# Minibinder mutations against a dissimilatory sulphite reductase D domain-containing protein

The target is a dissimilatory sulphite reductase D domain-containing protein from Chloroflexota.

Target sequence: MSDEVTQELKDQIVEFFRKKGKMLTHRDVASGLSLDHKLCKKALTELVNAGTLEFTSFGGATFIKLPDA

Starting binder sequence: SNAAYGHVSEADQREIVRLWHALMALVDKYALDGDWDEPPASPEEAARRRPMSDADLERFNALMARTEELMRRYGLTEMVIRQIVRDADQ

The predicted pose of the binder on its target:
Amino acid sequence: MSDEVTQELKDQIVEFFRKKGKMLTHRDVASGLSLDHKLCKKALTELVNAGTLEFTSFGGATFIKLPDA
Amino acid sequence: SNAAYGHVSEADQREIVRLWHALMALVDKYALDGDWDEPPASPEEAARRRPMSDADLERFNALMARTEELMRRYGLTEMVIRQIVRDADQ
């Protein structure tokens, strides 16, 4: 199976954040969408690099969230 | 001195301490402070690295939202939050 991140996967991830509407960890995303862990991290990294999602951190932990308007 | 947070009411300082400890309990419960690419330090840490339950995720986000509100209200950074907690724990 290809390691490629598809646009369909990216859209699925963004919709998951919209439904949850909050900060999530990569484990939450992978579990909620039944994704391979490495594929999920790659997709999240691409979405953050594109500005579609943001990394944020608190207490030594890193989270992902939708950007504020 | 308390110059970094002297403007924060004593009640809100106590709430900040409670919020921090509740958040850190969740960070510990799920090993959320682990690096994305860093292997777990122990088998026990590996076992904690799991997705949060729906209830804990909701609680985590509520605790974060309240913490961020207080940070915004008083112009606080995480560094100052940690100082408030450190001072309260001594």

Every target–binder structure here is modelled, so the binding outcomes are predictions too, with nothing measured.

Candidate 1. Problem: Is the L23R variant predicted to bind worse than the starting design? Solution: Yes, far worse. In the binder's first helix, L23 rests against target F58. Arginine still reaches that ring, but neighbouring binder M24 loses touch with target G59. A charged side chain is probably a poor substitute for leucine on this hydrophobic surface. L23 stays.

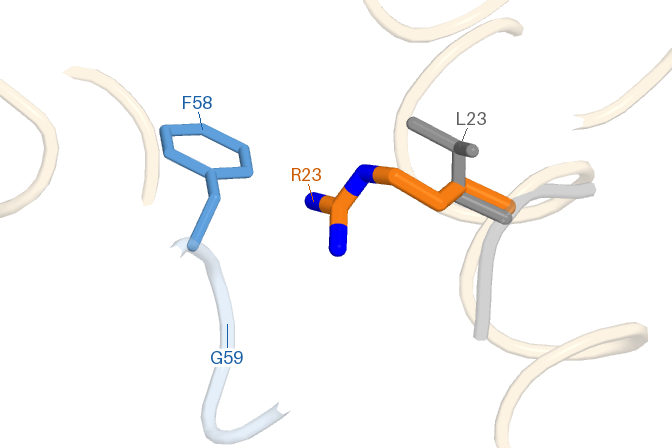
L23R beside target F58 and G59, with the old side chain in gray, the new one in orange and target residues in blue. Throughout, dashed lines are the polar contacts of just the one model drawn; some don't hold up in repeat predictions, and the text doesn't count them.

Candidate 2. Problem: Is R49K favourable or unfavourable for predicted binding? Solution: Neither; it looks neutral. Arginine and lysine at this loop position both lie against target R27, so two positive charges remain close together. Elsewhere, binder V27 meets target A61, while binder A31 loses a backbone hydrogen bond to target R27. The starting design remains the best so far.

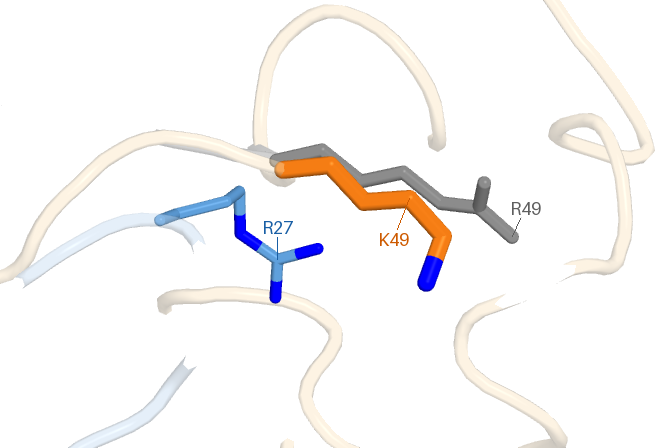
R49K next to target R27.

Candidate 3. Problem: Does D33N improve complementarity with the target? Solution: Yes, predicted binding improves greatly. Both loop residues touch target G60, but with asparagine, binder G34 forms a backbone-to-backbone hydrogen bond with that glycine. Binder V27 and L32 also gain contacts with target A61 and T25, respectively. In exchange, binder Y30 and A31 lose backbone hydrogen bonds to target R27, and binder D37 loses its salt bridge to target K41. Removing the charge may let the two loops settle together more comfortably. D33N is carried forward in the best design so far.

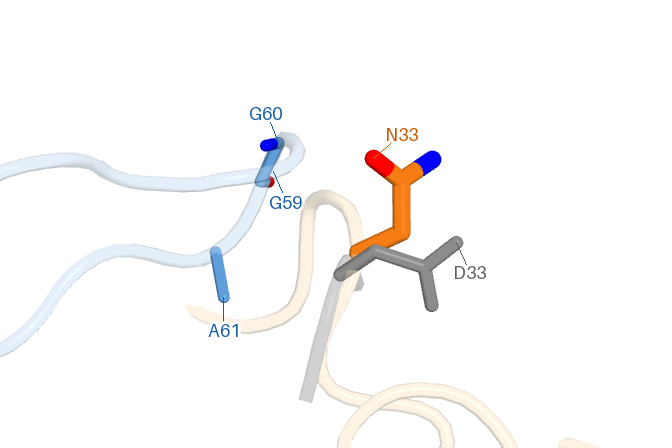
D33N alongside target G59, G60 and A61.

Candidate 4. Problem: Should we expect N33L to boost binding? Solution: No, expect a decline. Leucine still touches target G60, and the bonds from binder Y30, A31 and D37 return. However, binder D35 loses its hydrogen bond to target H26 and its salt bridge to target R27, and binder W36 leaves target T62. Being uncharged is apparently not enough; asparagine's polarity or shape seems to matter too. N33 stays.

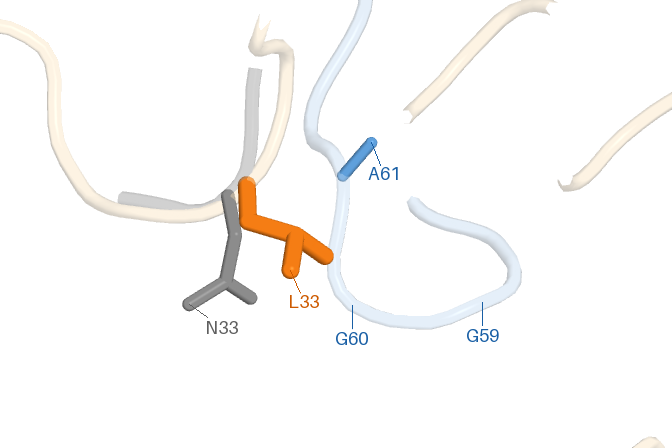
N33L alongside target G59, G60 and A61.

Candidate 5. Problem: Does N61F cost us anything in binding? Solution: Yes, predicted binding weakens. In the binder's third helix, N61 touches target K22 and M23 and hydrogen-bonds to the latter's backbone. Phenylalanine keeps only the K22 contact, and binder D35 also loses its bond to target H26. The ring cannot replace the amide's hydrogen bond, which probably contributes to the decline. N61 is retained.

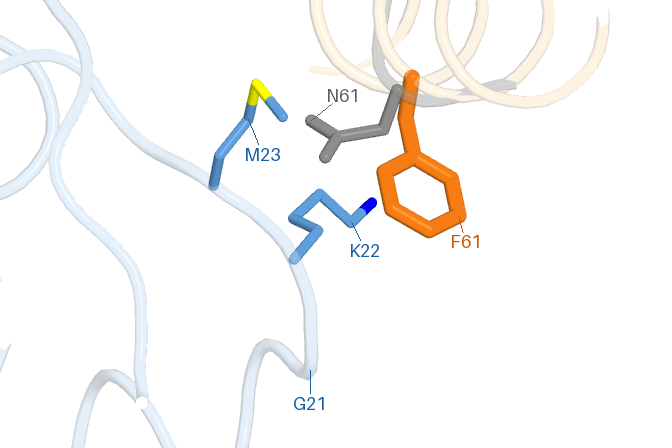
N61F near target G21, K22 and M23.

Candidate 6. Problem: Does the M52K variant bind worse than the best design so far? Solution: No, the predictions are comparable. This loop position keeps its backbone hydrogen bond to target D28, and lysine adds a salt bridge to the same residue. Binder N61 gains a bond to the backbone of target K20, but binder G34 and D35 lose theirs to target G60 and H26. The gains and losses may cancel, and M52 stays.

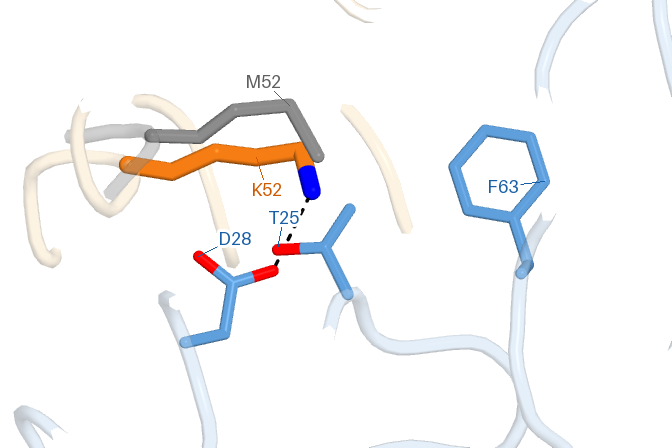
M52K with target T25, D28 and F63.

Candidate 7. Problem: Is N61M favourable or unfavourable for binding? Solution: It is predicted to be unfavourable. Methionine touches target G21, giving up asparagine's contacts with target K22 and M23, including the hydrogen bond. A flexible hydrophobic side chain thus falls short as the aromatic one does, suggesting that the target backbone here prefers a polar partner. We keep N61.

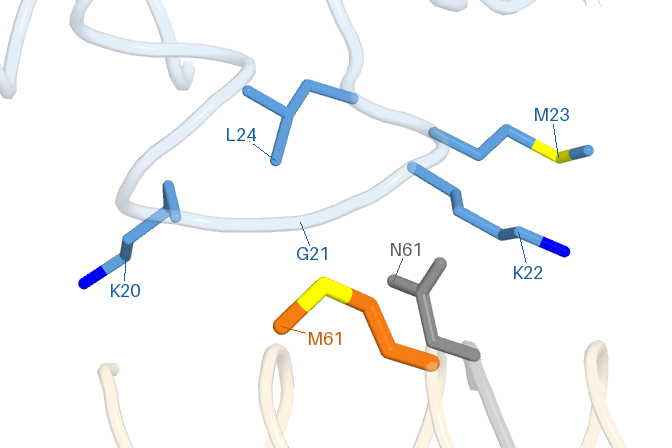
N61M beside the target stretch from K20 to L24.

Candidate 8. Problem: Does R50P improve the fit at the interface? Solution: No, computed binding is essentially unchanged. Binder R50, in a loop, only grazes target R27. With proline, the backbone here hydrogen-bonds to that arginine, as do the backbones of binder Y30 and A31. The extra bonds bring no evident advantage, and the mutation is set aside.

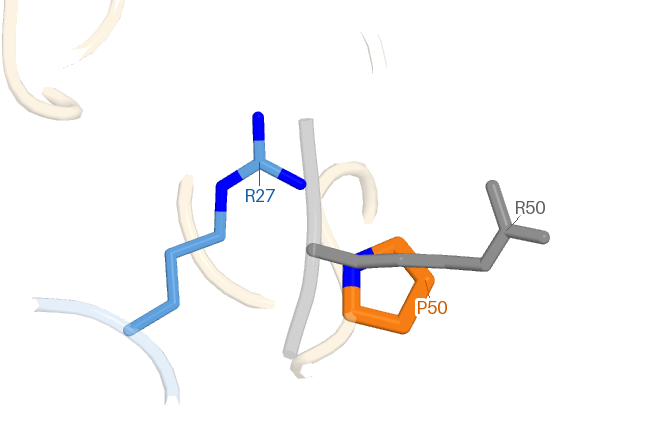
R50P next to target R27.

Candidate 9. Problem: Is T67S likely to boost binding? Solution: No, the prediction is a decline. From the third helix, binder T67 leans on target F58, whereas serine makes no lasting target contact. Binder V27 and P51 also lose contacts with target A61 and R27. Serine preserves the hydroxyl but lacks the methyl group, so that small piece of hydrophobic packing probably matters. T67 stays.

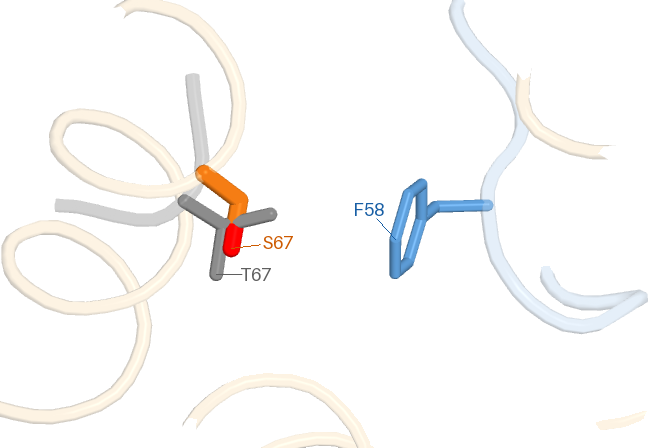
T67S beside target F58.

Candidate 10. Problem: Does G34N carry a binding cost? Solution: No, predicted binding holds. This loop residue bonds to target G60 through its backbone, which asparagine can do as well. Small shifts go both ways: binder L32 and M52 gain contacts with target A61 and F63, while binder N33 leaves target G60 and binder D35 loses its bond to target H26. G34 is retained.

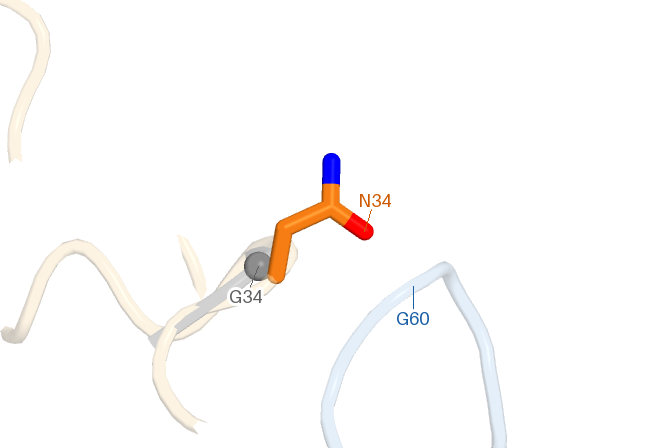
G34N next to target G60.

Candidate 11. Problem: Is the L32G variant a weaker binder than the best design so far? Solution: Yes, it is predicted to be far weaker. Binder L32 reaches from its loop to target T25 and F63, and glycine holds on to neither. Binder N33 and G34 also lose their interactions with target G60. Leucine likely both fills space and steadies the loop, whereas glycine leaves a gap and adds flexibility. We keep L32.

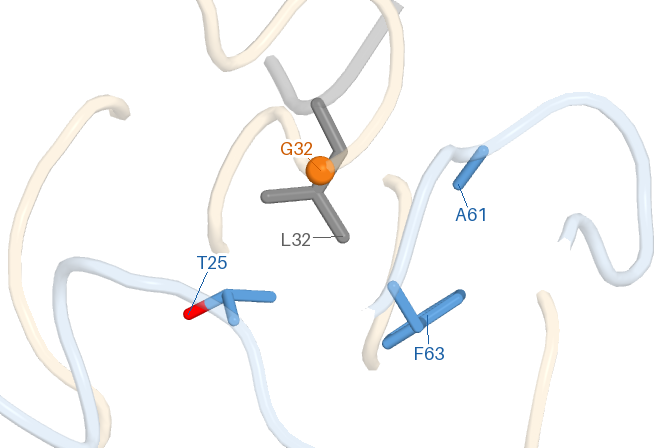
L32G with target T25, A61 and F63.

Candidate 12. Problem: Is E78D favourable or unfavourable for binding? Solution: Strongly unfavourable, by prediction. In the fourth helix, binder E78 lies against target F58 and hydrogen-bonds to the backbone of target G59. Aspartate has the same charge but is one methylene shorter, and it only brushes both residues. Binder D35 also loses its bond to target H26. Reduced reach plausibly explains the drop in this design, and E78 stays.

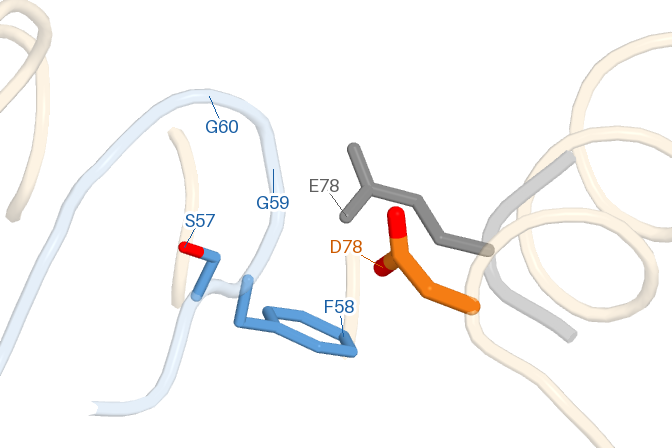
E78D beside target S57, F58, G59 and G60.

Candidate 13. Problem: Does E69A improve complementarity with the target? Solution: No, modelled binding is about the same. Neither glutamate nor alanine at this third-helix position makes a stable target contact, which fits the neutral result. Binder V27 loses touch with target A61 at no apparent cost. The mutation is not carried forward.

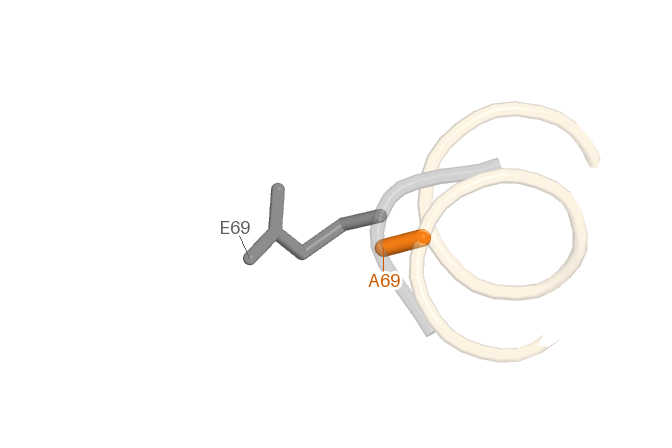
E69A on the binder, with no target residue close enough to be drawn.

Candidate 14. Problem: Should we expect stronger binding from D35E? Solution: No, expect no real change. In the binder loop, either acid hydrogen-bonds to target H26 and forms a salt bridge with target R27. The longer glutamate adds packing against both, but the shared carboxylate seems to do the useful work. D35 stays.

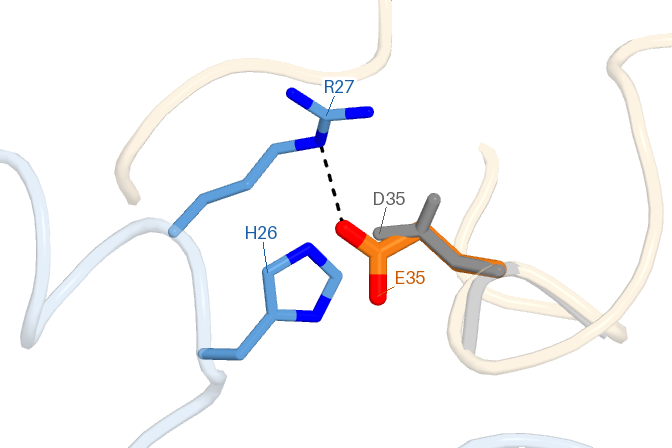
D35E with target H26 and R27.

Candidate 15. Problem: Does F60W cost us any binding? Solution: No, it gains predicted binding. In the third helix, binder F60 touches target F63; tryptophan keeps that contact and extends to target M23 and A61. Around it, binder L32, M52 and L57 gain contacts with target A61, F63 and D28, while binder M24, V27 and L32 lose those with target F58, A61 and T25. The larger ring probably fills this hydrophobic patch more completely. F60W joins D33N in the best design so far.

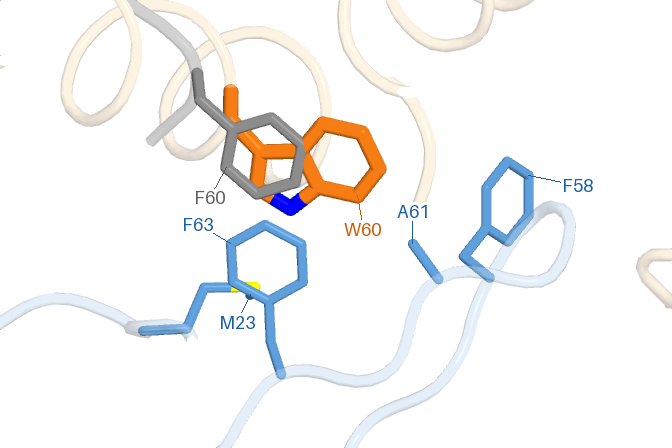
F60W among target M23, F58, A61 and F63.

Candidate 16. Problem: Is the E68L variant worse at binding than the best design so far? Solution: No, they are predicted to be comparable. Binder E68, in the third helix, only skims target M23 and T56, and leucine finds no consistent partner. Added hydrophobicity presumably offers little without a surface to cover. E68 stays.

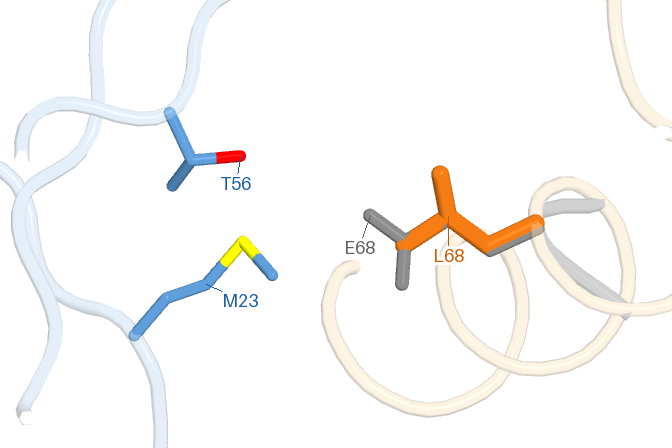
E68L near target M23 and T56.

Candidate 17. Problem: Does E58L help or hurt predicted binding? Solution: Neither; it appears neutral. Binder E58, also in the third helix, scarcely reaches target K22, whereas leucine settles against it. That packing may simply offset the loss of a weak attraction between opposite charges. We keep E58.

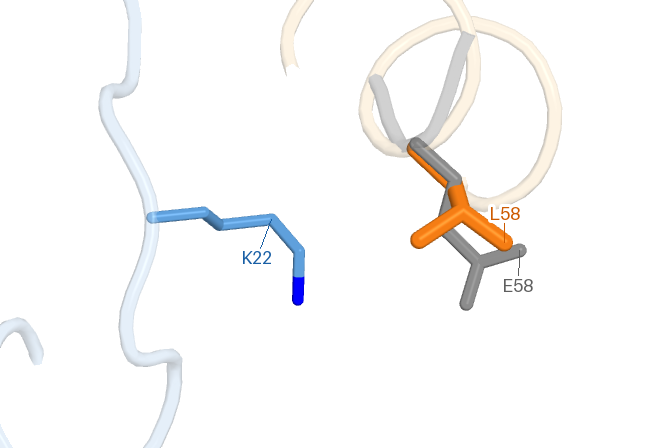
E58L next to target K22.

Candidate 18. Problem: With binder W60 in place, does E78D improve the interface? Solution: No, predicted binding is about unchanged. The hydrogen bond to target G59 disappears again, but this time aspartate remains packed against target F58. That may be why the large penalty of candidate 12 is absent, although the contacts do not show how W60 makes the difference. E78 is retained.

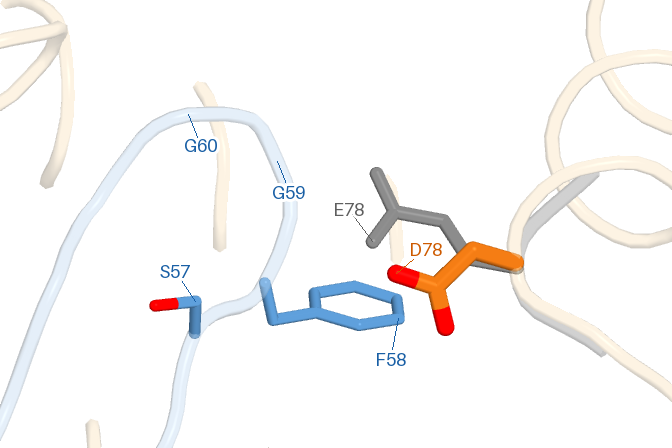
E78D in the W60 binder, beside target S57, F58, G59 and G60.

Candidate 19. Problem: Should we expect E78S to boost binding? Solution: No, expect much the same. Serine also touches target F58 without bonding to target G59, while binder M71 loses its contact with target F58. With W60 present, neither the charge nor the hydrogen bond at binder position 78 appears essential. The mutation is set aside.

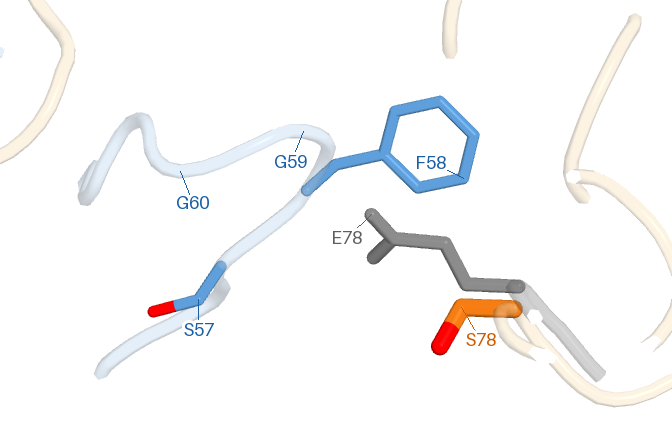
E78S beside target S57, F58, G59 and G60.

The best design overall carries D33N and F60W. It is predicted to bind far better than the starting design, and its interface is modelled with confidence.

Final binder sequence: SNAAYGHVSEADQREIVRLWHALMALVDKYALNGDWDEPPASPEEAARRRPMSDADLERWNALMARTEELMRRYGLTEMVIRQIVRDADQ

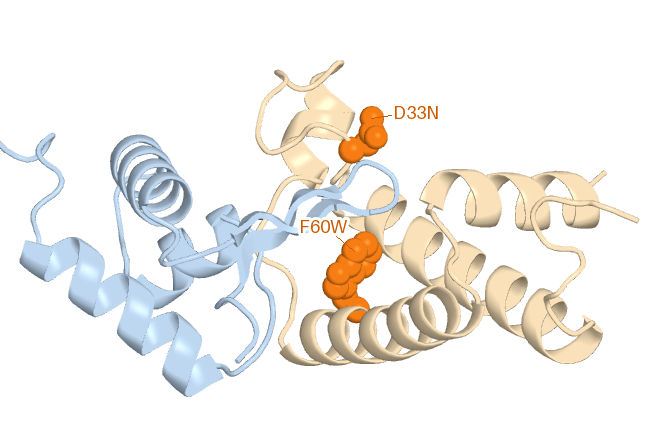
The whole final complex, with the target in pale blue, the binder in pale orange and the side chains changed by D33N and F60W as orange spheres.

What does this target want from a binder? The predictions favour hydrophobic cover over target M23, F58, A61 and F63. Binder W20, L23, M64, T67 and M71 surround target F58, with leucine preferred to arginine at 23 and threonine to serine at 67. Binder L32 and W60 cover target A61 and F63, and tryptophan outperforms phenylalanine at 60. Binder W36, never varied here, sits against target H26, K41, L44, F55 and T62.

Around that core, the predictions favour well-placed polar groups: asparagine at binder position 33 beside target G60, a backbone bond from 34 to the same glycine, and asparagine at 61 for the backbone of target M23. Either acid serves at binder position 35, opposite target R27. Glutamate is the safer choice at 78, though shorter residues are tolerated alongside W60.

The models argue against introducing positive charge at binder position 23, trimming 32 or 67, using aspartate or leucine at 33, and making 61 hydrophobic. The mutations tried at 49, 50, 52, 58, 68 and 69 make little predicted difference, even when they add a contact, so a new interaction is best judged together with what shifts around it.